Side-chain swaps in a minibinder against a DUF4145 protein

The surface this binder covers is built mostly from helices, with nonpolar side chains lying among charged and polar ones. It belongs to a DUF4145 domain-containing protein from Flavobacteriales, and the binder is a helical miniprotein of 93 residues.

Target sequence, possibly a single domain: MSTENHLTTEQIHEGMKEGLQKYENLTFLAKYGMFMGVIQILEFGLKKLLQEKFNYDLDEMEKWTLGKTVKELKEKGLRSDFISLLENIVEKRNYIAHEMLSNMALMNSIVEDLNPYPKDERKLDKAIIELENIIFFFDWTNTNNGWD

Starting binder: QKISFFSEAVKLFRSIFQTFSKKVSDDWVALLFVLVFASLFGSPKKAEKILEKILDSLSSEDDRKEFLKPYETFKKAFEEFLEEVKKEFFKEE

Predicted starting complex, target first:
């Protein structure tokens, strides 16, 4: 079993606890905001990886979506365990950013208490867990030369 | 390496967001965040229409100012933060 440049499941679970704690006691809309901000920072980090490891130019990537960025990393052969996580979060991010916003009864009741559909709250909570997994994974791998 | 800045960027964003969330109710902070994100990364025209609906539902100009001031402040702060993060990620060696 290779362990020197790879993160174990137990290390991931321990490492993401700090990130998950930042979402405690947040309302649904506050969780939405935190998720979207962290996703944007992940996108910057992934574009930087393409630049540093695969010699892409920033001007080339500046307008790329998260999905396009992940597709390019996959085509360059980035490790498949990470790509699988990224592909899943792209699907969830697209739903959260566009469909969840459109489906929220919240937009029609902006001046009233916001009460999200239970399905969307569960989807966001699951996406947050997956995102924090990715954040810890990416940060650890960057720090430990795990892209080689 | 510039990728190592990633952990610092995430930590800084979380701190900024939590600081703003403590200064306004969670509903208002989240609404401001949704509008800022829609304006910056999604549908600017949809964000403008939602903002107009909010302002129209408020009965006085003072109430409109009380909503607009944190909205513009948060939008500007987030734009500046993102530009700083982008510059740091892509700074020449």

Every structure and every effect on binding here comes from computation, and none is measured. Each design makes one or more swaps in the parent sequence, meaning the best binder so far.

1. Would F90L, in the binder's fourth helix, be a gain or a loss for binding? Prediction: A loss. The F90 ring lies against target K47, K48, Q51 and L58, whereas the leucine variant cannot be placed on the target with confidence. A broad ring probably covers those long side chains better than leucine can.

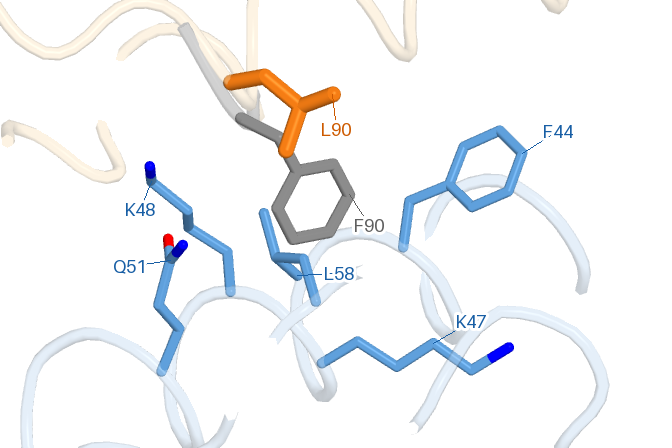
F90L, with the old side chain gray, the new one orange, and target F44, K47, K48, Q51 and L58 blue. Here and below, any dashes link polar atoms that lie close in one sampled model; the text follows the consensus of the predictions, so the two can differ.

2. What does L31V, in the second helix, do to affinity? Prediction: Leaves it about unchanged. Leucine and valine both touch target I110, so the shorter side chain appears to do the same modest job. The parent sequence keeps L31.

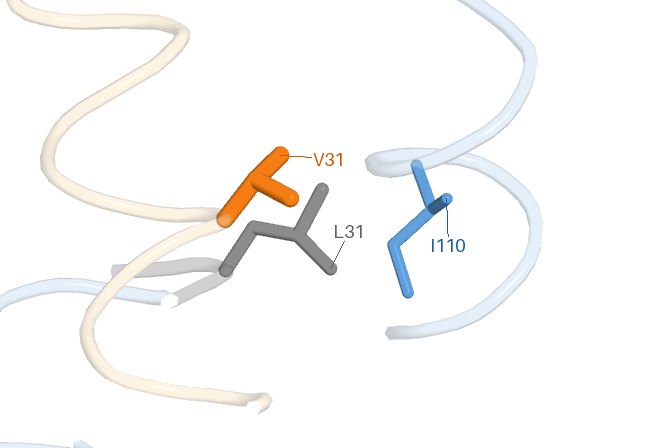
L31V beside target I110.

3. Does the L31F variant hold on to the target more tightly? Prediction: Seemingly yes. Position 31 trades its contact with target I110 for contacts with L29 and M104. The larger ring plausibly bridges nonpolar side chains on two target helices. L31F joins the parent sequence.

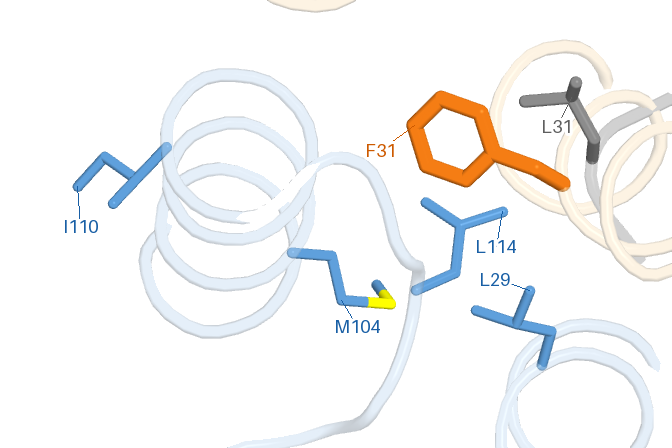
L31F among target L29, M104, I110 and L114.

4. Relative to the parent sequence, is the S43D variant a tighter or a looser binder? Prediction: Tighter. In the loop after the binder's second helix, serine only grazes target A97 and H98. Aspartate rests against H98 and hydrogen-bonds to it, while binder K46 gains packing against target S102. A carboxylate is a good partner for histidine, which may explain the gain. S43D is carried forward.

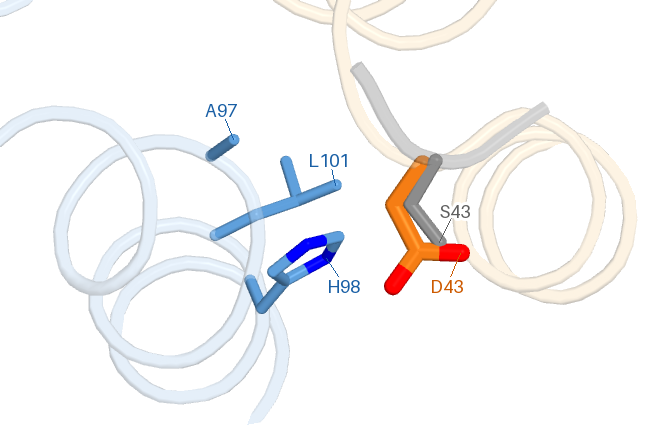
S43D near target A97, H98 and L101.

5. Is complex formation favoured or disfavoured by F31A? Prediction: Disfavoured. In the current parent sequence, F31 meets target L29 and L114. Alanine touches target M107 and I110 instead, and binder Q18 loses its hydrogen bond to the backbone of target K22. A lone methyl group presumably buries too little surface to replace the ring, so F31 stays.

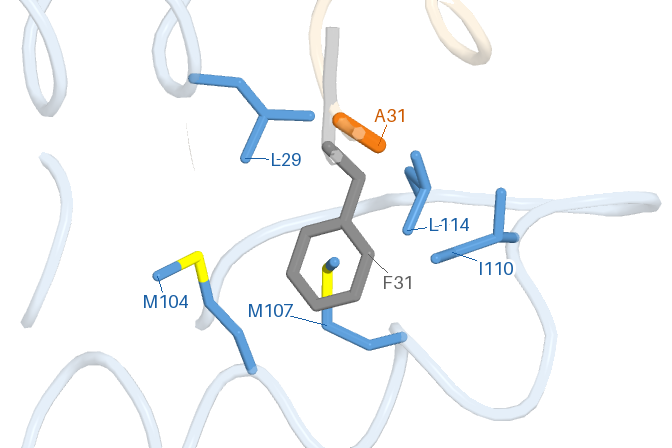
F31A with target L29, M104, M107, I110 and L114.

6. Should we expect R14N and F17V in the first helix, together with L82K in the fourth, to boost binding? Prediction: Yes, a boost is likely. N14 keeps arginine's contact with target K22 but gives up the salt bridge to E132. V17 retains target M34 while letting go of A30 and G33. K82 still lies on target F44, as lysine's long hydrocarbon stem allows, and also reaches Q40. Elsewhere, binder A9, V10 and F31 pick up target I41, K22 and A105 respectively, although binder Q18 and K46 lose some packing. Smaller side chains may let the first helix settle closer, but no single swap can take the credit. All three enter the parent sequence.

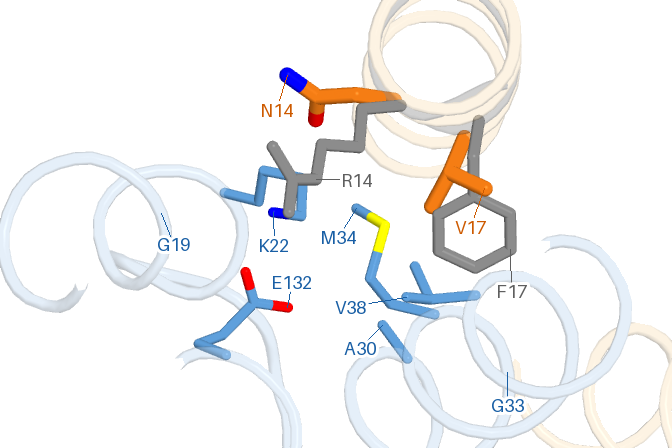
R14N and F17V with target residues including K22, A30, G33, M34 and E132.

7. Would K11D, N14F and F33V together be a gain or a loss? Prediction: A loss. Binder positions 11 and 33 have no lasting contact with the target before or after. F14 adds target L26 and M34 to K22, and other gains include a salt bridge from binder K2 to target E52. However, binder I3, V10 and F13 lose target L49, K22 and V38 respectively. The first helix may be sitting less well, though the blame cannot be assigned to one swap. None is kept.

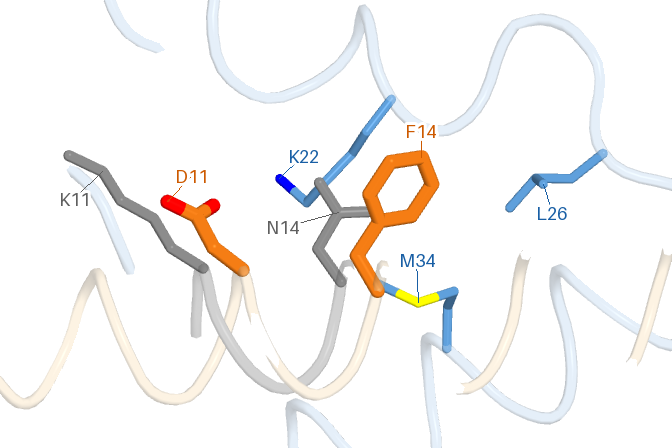
N14F and K11D, shown with target K22, L26 and M34.

8. What does V34I, in the second helix, do to affinity? Prediction: Lowers it. Valine fits among target L29, Y32 and M104. Isoleucine keeps the first two but loses M104, and the backbone hydrogen bond from binder G42 to target R93 disappears. The site seems snug enough that one extra carbon nudges the helix, and V34 remains.

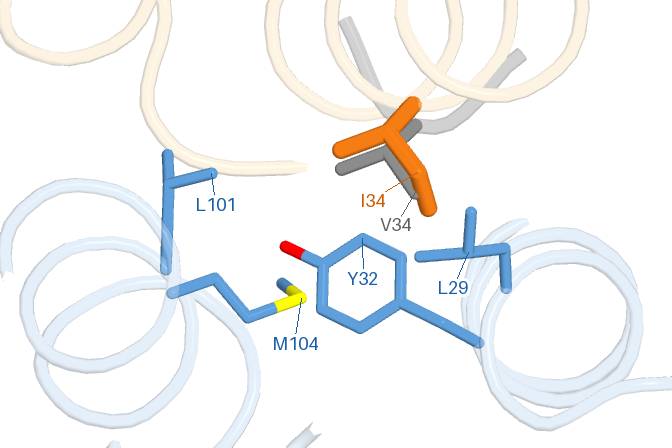
V34I among target L29, Y32, L101 and M104.

9. Does a design with F6M, F31A and E83K grip the target more tightly? Prediction: Seemingly not; its grip loosens. In the first helix, F6 contacts target I41, L42, I135, F138 and D139; methionine drops I41 and D139 and adds G45. A31 touches only target L114, where the ring meets M104, A105 and N108. Binder position 83 makes no stable contact either way. Removing two rings probably costs packing, but F31A is already unfavourable alone in an earlier parent sequence, so the share due to F6M is unknown. The swaps are dropped.

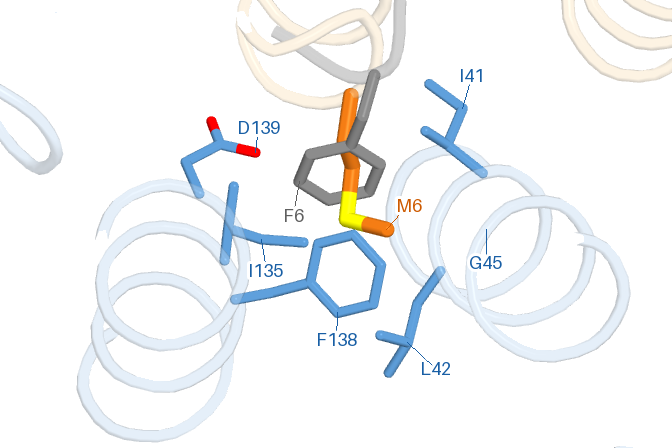
F6M with target I41, L42, G45, I135, F138 and D139.

10. Is the G42V variant a tighter or a looser binder than the parent sequence? Prediction: Much looser. Glycine ends the second helix, where its backbone hydrogen-bonds to target R93. With valine, no reliable bound arrangement emerges. A branched side chain may crowd the target or resist a backbone shape that glycine adopts easily. G42 is retained.

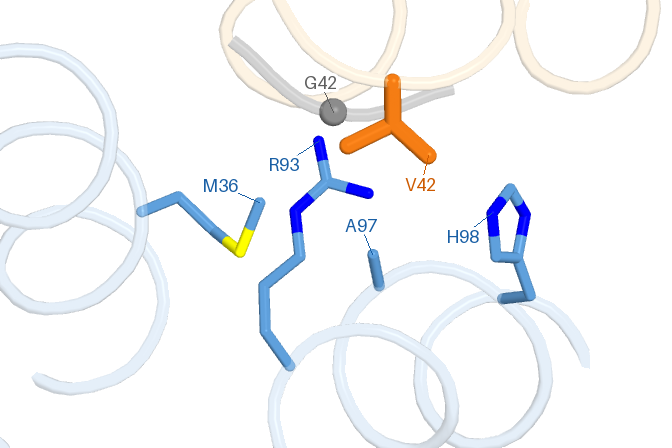
G42V near target M36, R93, A97 and H98.

11. Does V85Y, in the fourth helix, favour or disfavour complex formation? Prediction: Strongly disfavours it. V85 sits against target F44, as do its binder neighbours K82, K86 and F89. The tyrosine variant has no dependable position on the target, suggesting that this cluster has no room for another large ring. Valine stays.

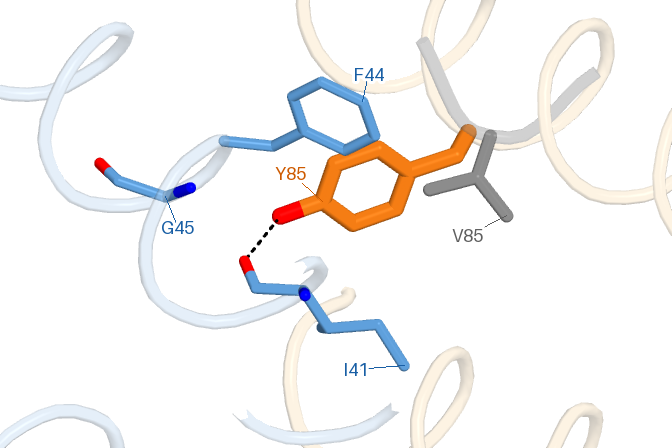
V85Y beside target I41, F44 and G45.

12. Should we expect N14L to strengthen binding? Prediction: No, expect a decline. Leucine keeps target K22 and adds M34, and binder F13 and V17 gain target G33 and A30. Yet F13 loses target V38 and I41, binder I3 loses target L49, and binder D27 approaches the like charge of target D113. As in the design containing N14F, a hydrophobic residue here may draw the first helix away from better contacts. The parent sequence keeps N14.

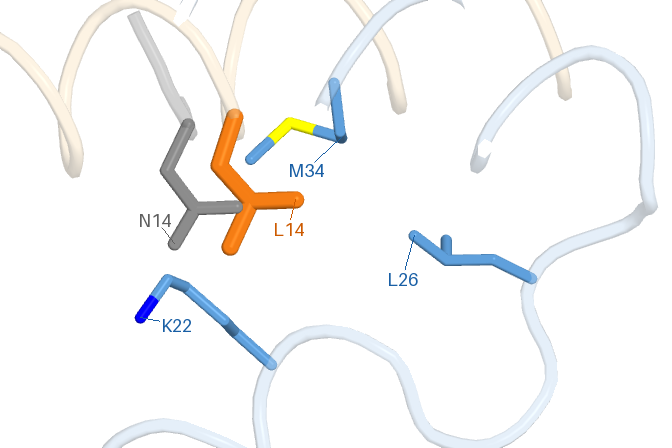
N14L with target K22, L26 and M34.

13. Would A30L, in the second helix, be a gain or a loss? Prediction: A large loss. Alanine's methyl group rests on target L29, and with leucine the binder's placement becomes uncertain. The helices probably approach too closely here to admit a longer side chain. A30 is kept.

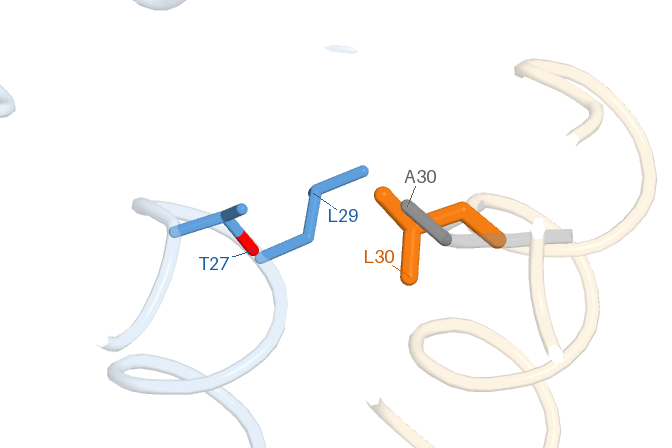
A30L beside target T27 and L29.

14. What do D27N, V34D and F41W, all in the second helix, do to affinity? Prediction: Lower it sharply. In the parent sequence, D27 just brushes target L29, and V34 nestles among target L29, Y32 and M104. F41 covers target M36, G37 and Q40, with a backbone hydrogen bond to R93. The variant yields no trustworthy complex. Burying a charge at 34 or adding bulk at 41 could each be responsible, and this design cannot separate them. All three swaps are discarded.

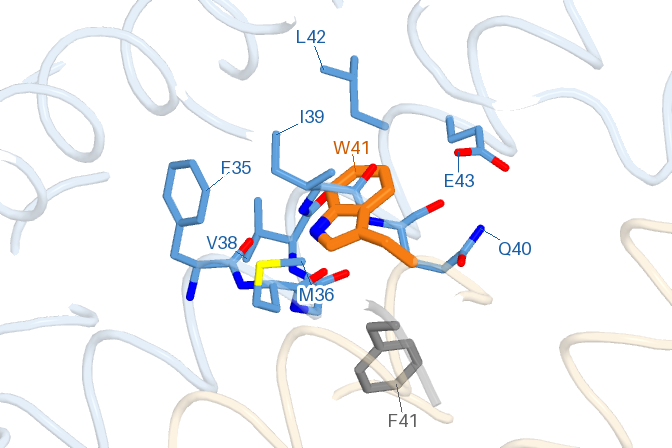
F41W, with the variant laid onto the parent sequence's pose, near target residues including M36, G37 and Q40.

15. Does the L40D variant hold the target more tightly? Prediction: Seemingly not; its grip loosens greatly. Either residue, late in the second helix, only skims target Q40, so direct contact does not explain the result. Elsewhere, binder I3 loses target L49 and binder F13 slips from target V38 and I41 towards G33, while binder D27 and F33 gain contacts. Leucine may support the binder's own fold in a way that a charged residue cannot. L40 stays.

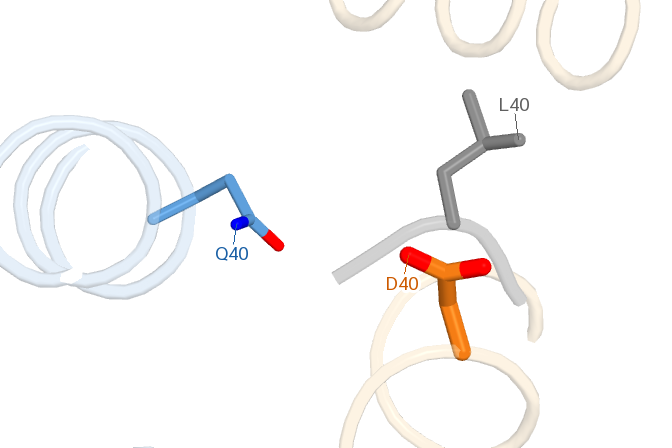
L40D beside target Q40.

The best design overall is design 6, which carries R14N, F17V, L31F, S43D and L82K. It is predicted to bind far better than the starting binder, and its interface is modelled with confidence.

Final sequence: QKISFFSEAVKLFNSIVQTFSKKVSDDWVAFLFVLVFASLFGDPKKAEKILEKILDSLSSEDDRKEFLKPYETFKKAFEEFKEEVKKEFFKEE

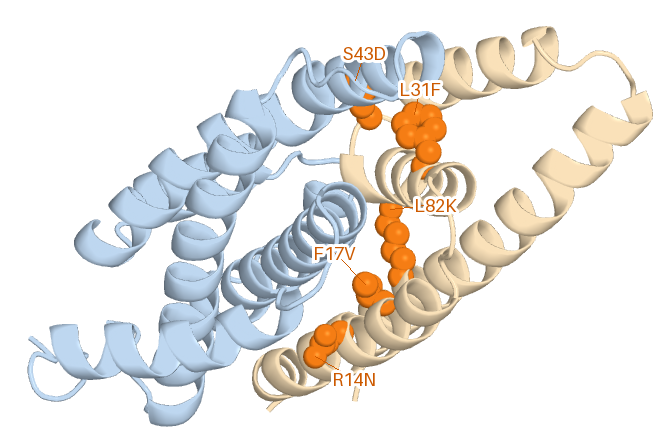
The whole final complex, with the target pale blue, the binder pale orange and the side chains that differ from the start as orange spheres.

What, then, does this target want from a binder? The predictions favour a broad nonpolar face rich in phenylalanine. On the binder's first helix, F6 lies against target I41, L42, I135 and F138, and F13 against target M34, G37, V38 and I41. On the second, F41 covers target M36, G37 and Q40, while position 31, by target M104 and A105, does best with a ring. On the fourth, V85, F89 and F90 gather around target F44.

Around that face, the predictions favour polar partners: binder D43 for target H98, binder K46 for target S102 and binder K86 for target E62. Binder N14, V17 and K82 are favoured as a set.

They also favour keeping close-fitting binder positions small, with alanine at 30, valine at 34 and 85, and glycine at 42. The changes to avoid are added bulk at those sites, smaller replacements for the rings at 31 and 90, a large hydrophobic residue at 14, and aspartate at 40, even though that position hardly meets the target.